A leucine stands on a helix of the target, a DUF1493 family protein from Hymenobacter, with a glycine on one side and an aspartate on the other. An 85-residue minibinder lays its fourth helix across this spot. All structures and binding effects here are computed estimates that experiments would have to confirm.

Target sequence: MDIEYQQALEIVKIFVSNQLSIAKNKLSEDTRIEEDVRIAGLDTIIFYENFFKQFQIANPQDFAVKKYVTSENFEPFRLIKSVISASERAKLKVRDTTLRHLTHVAMQKRWFEE

Starting binder: SSLSEEEKRALWRKVKRLIREAFRELKREFGDLDQDILDIVLSIYKEAFEKYPEEFARMSSADLKETIKRALLFQYYLKKYSKNQ

Co-folded model of the target and the binder:
């Protein structure tokens, strides 16, 4: 077990729990930001912006936003338009990252592709 | 109940006005919020309105304006992070 990784994962879990109002005991390294927390659009972008600030990530401009954030084109009608499923995200090649990847990013202080 | 064509035209004029109001209000806080963002949101909402005019009719002006502000901010941040994609 990598103690440094586990300590960073715990800090990331606390951050995610506070930012997205989800109980920390429901989070794991396999938790997907959009799919499992059920956010999209502006909420997802704000999450990443706050994450980059909190963990002092050096290169936030390298974040490929269109690969990780589901469009908010119909936000007022989200209840009428279903939340995009994992299968639909795969067809669009959306990379809904995990807490595992975010933990590595936080440890490196640099954004990189999974 | 369905909207007449006259009701749709009036509602669309109201939606456009609210988009422009939301843009002006946000520009006071986000000085680099530019015309291209307004144009993008106008285009997105025109397409959405053509598909779902009754849904727009069900929203209060206040709720619709708040939703428009979220859409403008989404496009603003999307542009911020799309520079070297």
């Amino acid at each position: 077990m990598d103690i440094e990784y586990q300590q960073a994962l715990e800090i990331v879990k606390i951050f995610v729990s506070n930012q997205l109002s989800i109980a920390k005991n429901k989070l794991s390294e396999d938790t997907r930001i959009e799919e499992d927390v059920r956010i999209a659009g502006l909420d997802t972008i704000i999450f990443y912006e706050n994450f980059f600030k909190q963990f002092q990530i050096a290169n936030p401009q390298d974040f490929a936003v269109k690969k990780y954030v589901t469009s908010e084109n119909f936000e007022p009608f989200r209840l009428i338009k279903s939340v995009i499923s994992a299968s639909e995200r795969a067809k669009l090649k959306v990379r809904d990252t995990t807490l595992r990847h975010l933990t590595h990013v936080a440890m490196q202080k640099r954004w990189f592709e999974e | 109940s369905s909207l007449s064509e006259e009701e749709k035209r009036a509602l669309w004029r109201k939606v456009k006005r609210l988009i422009r109001e939301a843009f002006r209000e946000l520009k006071r806080e986000f000085g680099d919020l530019d015309q291209d963002i307004l144009d993008i949101v106008l285009s997105i909402y025109k397409e959405a309105f053509e598909k779902y005019p009754e849904e727009f009719a069900r929203m209060s002006s206040a709720d619709l304006k708040e939703t428009i502000k979220r859409a403008l901010l989404f496009q603003y941040y999307l542009k911020k992070y799309s520079k070297n994609q």

Every replacement is in the binder, and the residues it contacts are the target's. Each variant is compared with the parent sequence, the best design so far, and succeeds it only if predicted to be better.

What's the likely effect of Ala71Tyr/Phe74Trp? Ala71 has no steady contact, while Phe74 lies against the target's Gly41, Leu42, Ile45, Ser71 and Glu72. Likely a gain in binding, and this becomes the parent sequence. Trp74 trades Leu42 for Val69, and the binder's Tyr71 and Tyr45 both meet the target's Phe74. The larger rings probably bury more surface, though neither replacement can take sole credit.

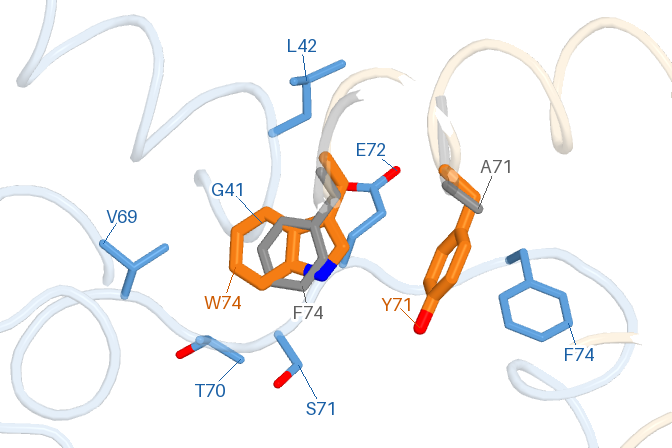
Phe74Trp and Ala71Tyr near target Gly41, Val69, Glu72 and Phe74, with old side chains gray, new ones orange and target residues blue. Here and below, any dashes link polar atoms that lie close in one sampled model; a bond that most other predictions lack is treated as absent in the text.

Is Tyr45Phe/Tyr77Leu deleterious to binding? Binder Tyr45 touches target Phe74, and Tyr77 spans Leu42, Ile45, Ile46 and Glu49. Yes, it is predicted to be deleterious. Phe45 moves to Pro76, and Leu77 keeps only Ile45, suggesting that leucine is too small to cover this face of the target helix.

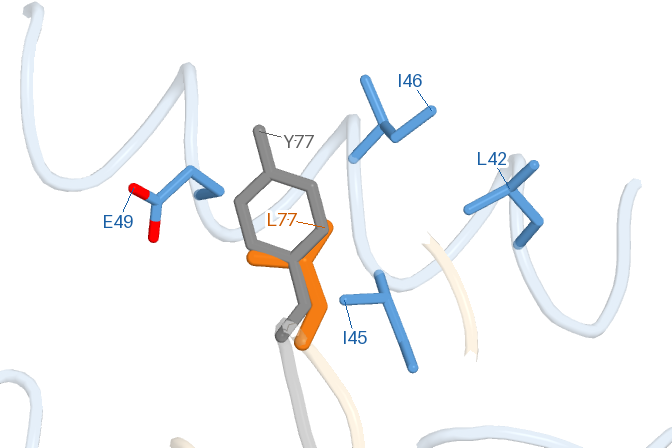
Tyr77Leu with target Leu42, Ile45, Ile46 and Glu49.

What would you expect from Thr67Trp/Leu78Met/Tyr81Ile? Thr67 grazes Glu75, Leu78 touches Val65, and Tyr81 rests on Ile45, Phe52, Pro60 and Val65 while hydrogen-bonding to Glu49. Expect weaker binding. Trp67 gains Pro76 and Arg78, and Met78 adds Ile45, but Ile81 gives up Ile45, Pro60 and the hydrogen bond. Losing the tyrosine may outweigh the new packing.

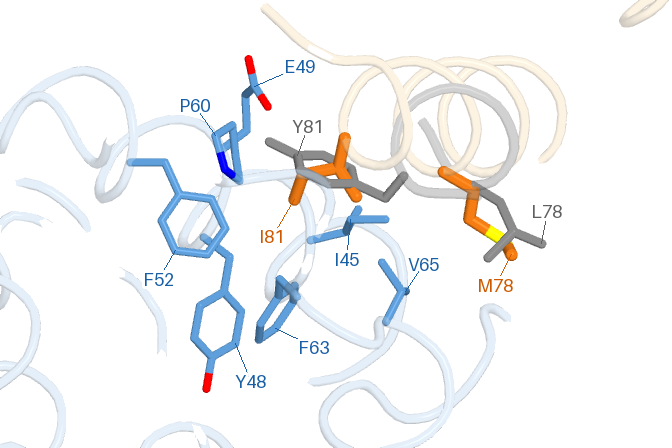
Tyr81Ile and Leu78Met with target Ile45, Glu49, Phe52, Pro60 and Val65.

Could you say whether the binder attaches better after Phe56Glu/Met59Ile? Both old side chains lean on Pro76. No, it is predicted to attach about as before, so the parent sequence stays. The binder shifts, putting Glu56 against Phe77 and Ile59 against Phe77 and Arg78. This flank may be able to exchange one set of contacts for another.

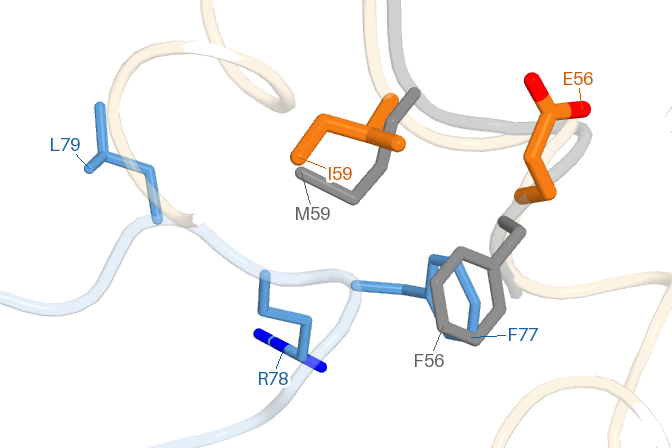
Met59Ile and Phe56Glu with target Phe77, Arg78 and Leu79, the old binder overlaid on the new pose.

What's the likely effect of Tyr45Ser/Glu55Arg/Arg70Asn? Tyr45 contacts target Phe74, Glu55 brushes Pro76 and Leu79, and Arg70 lies on Leu42 while forming salt bridges with Asp43 and Glu72. Likely a loss in binding. Arg55 finds Phe77, but Ser45 has no lasting partner and Asn70 retains only Leu42. The missing salt bridges and aromatic ring could both contribute.

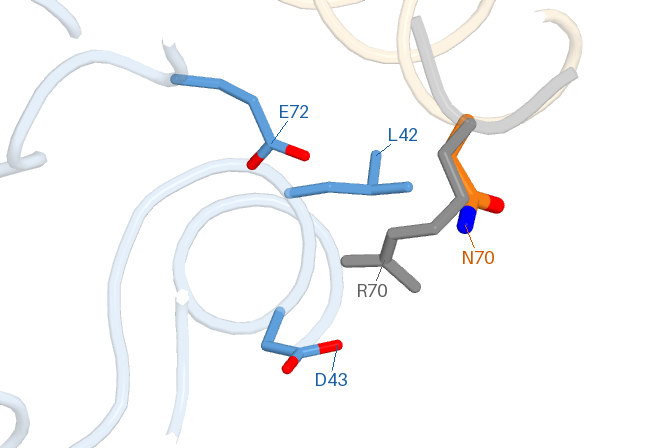
Arg70Asn with target Leu42, Asp43 and Glu72.

Is Thr67Ser/Trp74Phe/Tyr77Leu deleterious? Thr67 scarcely meets Glu75, Trp74 sits among Gly41, Ile45, Val69, Ser71 and Glu72, and Tyr77 covers the helix from Leu42 to Glu49. Yes, by prediction it is. Ser67 hydrogen-bonds to the Glu75 backbone, but the binder's Phe74 loses Val69 and Leu77 holds only Ile45. Its Lys80 also loses a salt bridge to Glu49, so the smaller side chains may loosen their neighbors.

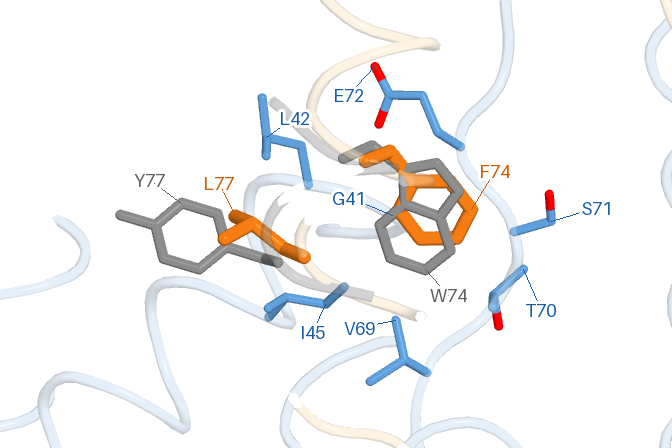
Trp74Phe and Tyr77Leu with target Leu42, Ile45, Val69 and Glu72.

What would you expect if Ala48Pro/Arg70Asp were applied? Ala48, in the binder's second helix, touches target Phe74 and Phe77, and Arg70 pairs with Asp43 and Glu72. Expect much weaker binding. The pose shifts, Pro48 just skims Pro76, and Asp70 lies against target Phe74 without salt bridges. A negative charge probably suits the acidic site poorly, and proline may also distort the helix.

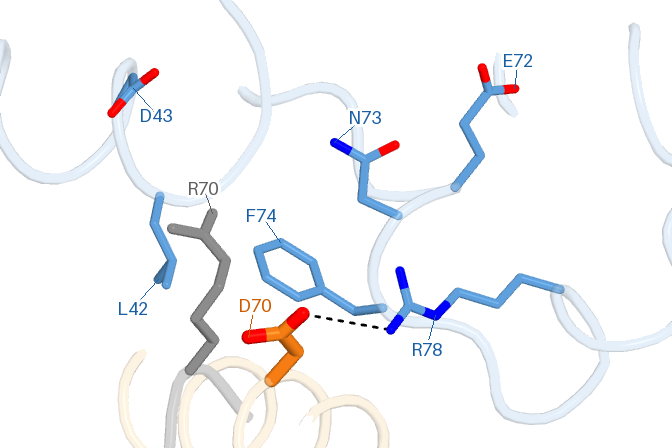
Arg70Asp with target Leu42, Asp43, Glu72 and Phe74.

Does the binder attach better after Arg70Glu/Leu78Gln? Arg70 bridges those same two acids, and Leu78 rests on Val65. No, it is predicted to attach far less well. No reliable bound arrangement emerges, so new contacts cannot be read. Repulsion from the acids and a polar group beside Val65 are both plausible causes.

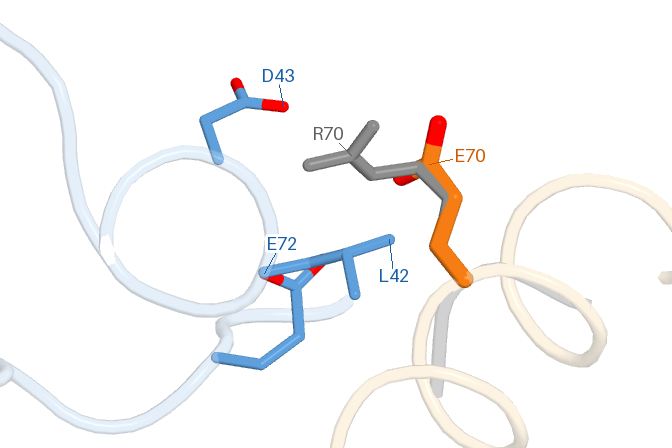
Arg70Glu with target Leu42, Asp43 and Glu72, the variant overlaid on the parent's pose.

What's the likely effect of Trp74Phe/Tyr77Leu on its own? Trp74 reaches from Gly41 to Val69, and Tyr77 covers Leu42, Ile45, Ile46 and Glu49. Likely a loss in binding. Contact with Val69 disappears, Leu77 keeps just Ile45, and binder Tyr81 leaves Phe52 and Pro60. The pair thus appears costly even without Thr67Ser, presumably through reduced packing.

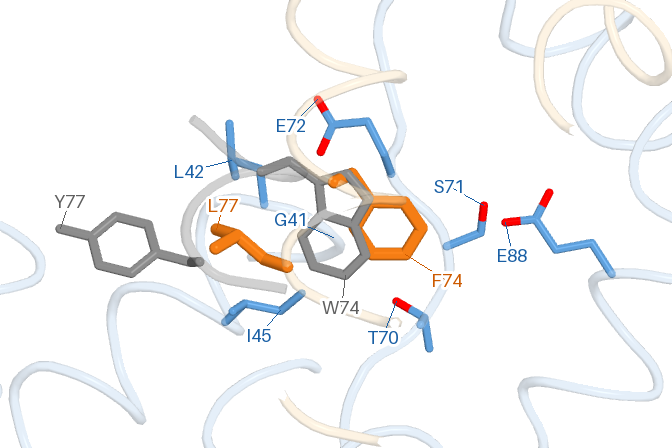
Trp74Phe and Tyr77Leu with target Gly41, Leu42, Ile45 and Ser71.

Is Phe56Tyr/Tyr81Leu/Lys83Met deleterious? Phe56 touches Pro76, Tyr81 combines nonpolar packing with its hydrogen bond to Glu49, and Lys83 has no regular partner. Yes, the prediction is weaker binding. In a shifted pose, Tyr56 hydrogen-bonds to the Pro76 backbone and Met83 stays free. Leu81 loses Pro60 and the bond to Glu49, again hinting that an aliphatic side chain does only part of the tyrosine's job.

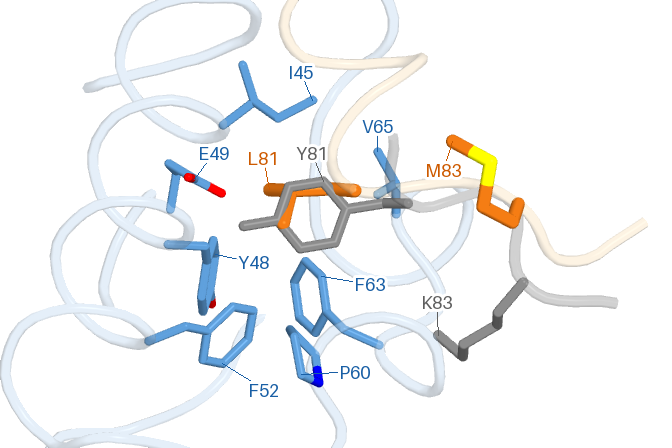
Tyr81Leu and Lys83Met with target Ile45, Glu49, Phe52, Pro60 and Val65.

What would you expect from Trp74His/Leu78Phe? Trp74 lies between target Ile45 and the loop bearing Val69, and Leu78 touches Val65. Expect a large drop in binding. His74 retains only Gly41, while Phe78 spreads over Ile45, Val65, Val69 and Ser71. The new phenylalanine apparently cannot make up for the tryptophan, and may crowd the site, since binder Tyr81 loses Ile45.

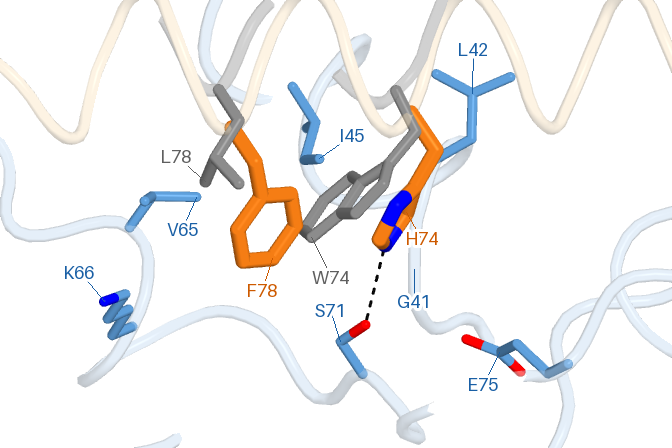
Trp74His and Leu78Phe with target Gly41, Ile45, Val65 and Ser71.

Could you say whether Tyr71His/Trp74Thr makes the binder attach better? Tyr71 meets target Phe74, and Trp74 covers Gly41, Ile45 and the adjoining loop. No, it is expected to attach less well. The binder moves, His71 touches Pro76, and Thr74 hardly reaches Leu42 and Ile45. Binder Arg70 also loses its bridge to Glu72, so the large rings may help hold the helix in position.

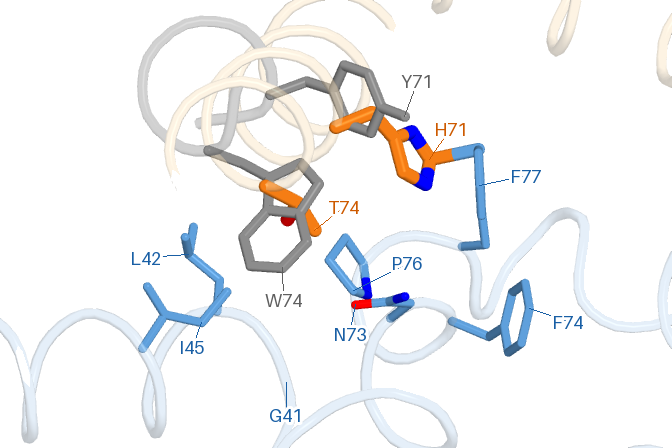
Trp74Thr and Tyr71His with target Leu42, Ile45, Phe74 and Pro76.

What's the likely effect of Tyr71Trp/Trp74Glu/Leu78Trp? The old residues touch, respectively, target Phe74, the patch around Gly41, and Val65. Likely a large loss in binding. The pose changes, with Trp71 on Asn73 and Glu75, and Trp78 on Val65, Lys66 and Ser71. Glu74 hydrogen-bonds to Ser71 and the Glu72 backbone but sits near the negative charge of Glu72. Repulsion and lost aromatic packing probably outweigh those bonds.

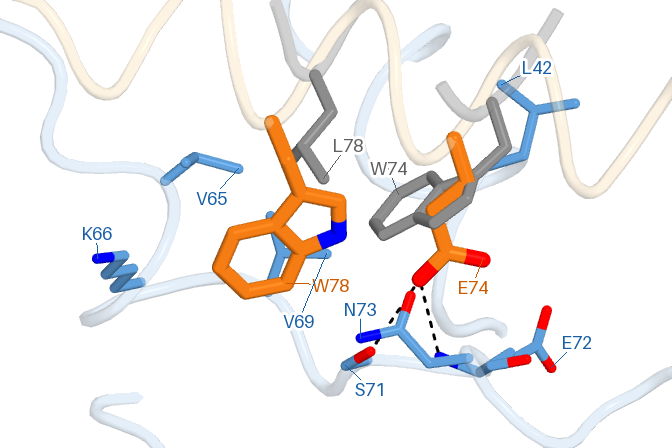
Trp74Glu and Leu78Trp with target Val65, Lys66, Ser71 and Glu72.

Is Arg70Phe/Leu73Ile deleterious? Both old residues lie on Leu42, and Arg70 also pairs with Asp43 and Glu72. Yes, it is predicted to be strongly deleterious, and the binder cannot be placed with confidence. Phenylalanine cannot form salt bridges, and the branching of isoleucine may fit poorly against Leu42.

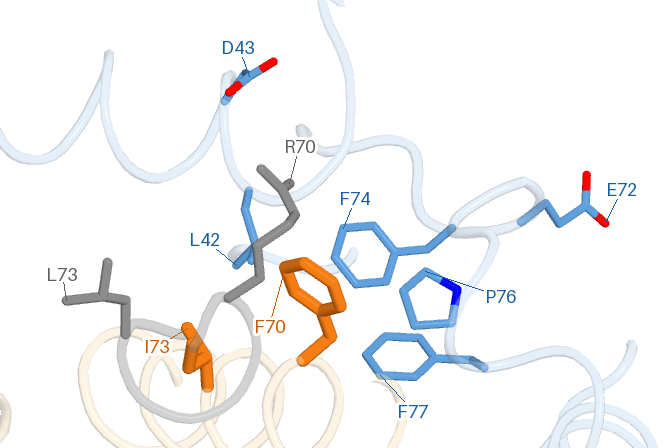
Arg70Phe and Leu73Ile with target Leu42, Asp43 and Glu72.

What would you expect from Arg70Lys/Leu73Phe? The same two residues cover Leu42, with the arginine reaching both acids. Expect much weaker binding, again without a dependable pose. Keeping the positive charge is not enough here. Lysine may fail to span both acids as arginine's broad tip does, or Phe73 may be too bulky; the variant cannot separate these explanations.

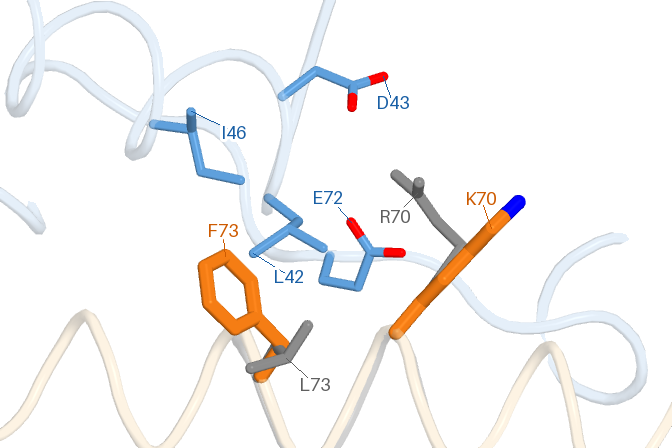
Arg70Lys and Leu73Phe with target Leu42, Asp43, Ile46 and Glu72, the variant overlaid on the parent's pose.

Does the binder attach better after Trp74Tyr/Tyr77Leu? Trp74 touches Gly41, Ile45, Val69, Ser71 and Glu72, and Tyr77 runs from Leu42 to Glu49. No, it is predicted to attach less well. Tyr74 gains Leu42 and a hydrogen bond to the Glu72 backbone but loses Val69 and Ser71. Leu77 again keeps only Ile45, making it a likely contributor, though it is never tried alone.

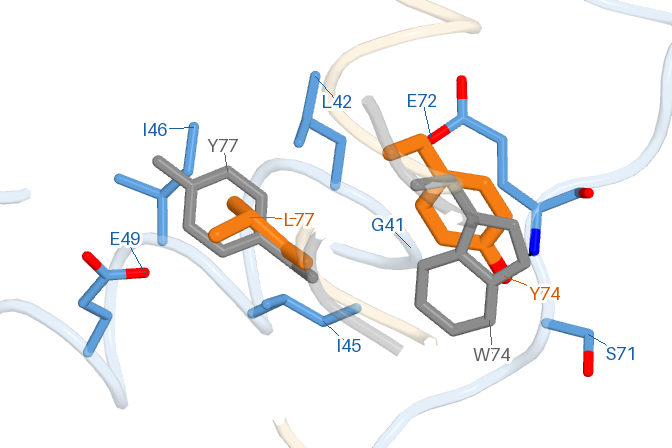
Trp74Tyr and Tyr77Leu with target Leu42, Ile45, Ile46, Glu49 and Glu72.

What's the likely effect of Glu55Asp/Met59Ile/Thr67Lys? Glu55 lightly touches Pro76 and Leu79, Met59 rests on Pro76, and Thr67 grazes Glu75. Likely a large gain in binding, and all three replacements are kept. Asp55 meets Ile80, while Ile59 and Lys67 settle against Leu79, the lysine presumably using its hydrocarbon stem. The binder's Ile44 and Tyr45 now contact Pro76, and its Glu47 contacts Phe77. Fuller coverage of this nonpolar stretch may explain the gain, which cannot be assigned to one replacement.

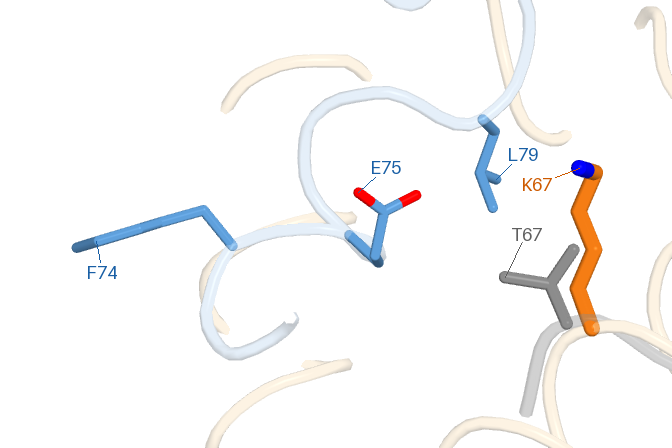
Thr67Lys with target Phe74, Glu75 and Leu79.

This variant is the best overall. It carries Glu55Asp/Met59Ile/Thr67Lys/Ala71Tyr/Phe74Trp, has a confidently modelled interface, and is predicted to bind far better than the starting design.

Final binder: SSLSEEEKRALWRKVKRLIREAFRELKREFGDLDQDILDIVLSIYKEAFEKYPEDFARISSADLKEKIKRYLLWQYYLKKYSKNQ

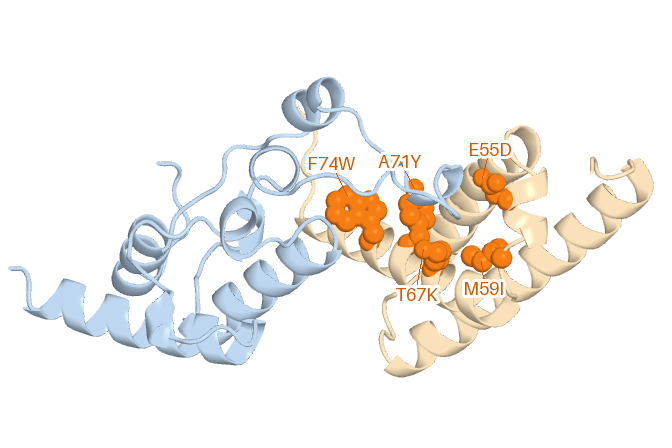
The final complex, with the target pale blue, the binder pale orange and side chains that differ from the start as orange spheres.

The predictions favor a binder whose fourth helix matches each part of the target in size and chemistry, although replacements made in groups leave individual contributions uncertain. They favor arginine at binder position 70, bridging target Asp43 and Glu72, with leucine at 73 against Leu42. Tryptophan at 74 suits the patch by Gly41 and Val69, and tyrosine at 71 ends up hydrogen-bonded to the backbone of target Asn73. Tyrosines at 77 and 81 cover target Ile45 and reach Glu49, leucine at 78 meets Val65, and lysine at 80 pairs with Glu49. On the flank, the predictions favor hydrocarbon from binder positions 56, 59, 64 and 67 around target Leu79, while the second helix covers Pro76 and Phe77. They argue against giving up binder Arg70, placing acids at 70 or 74, shrinking the rings at 74, 77 and 81, or counting on extra bulk at 78 to compensate.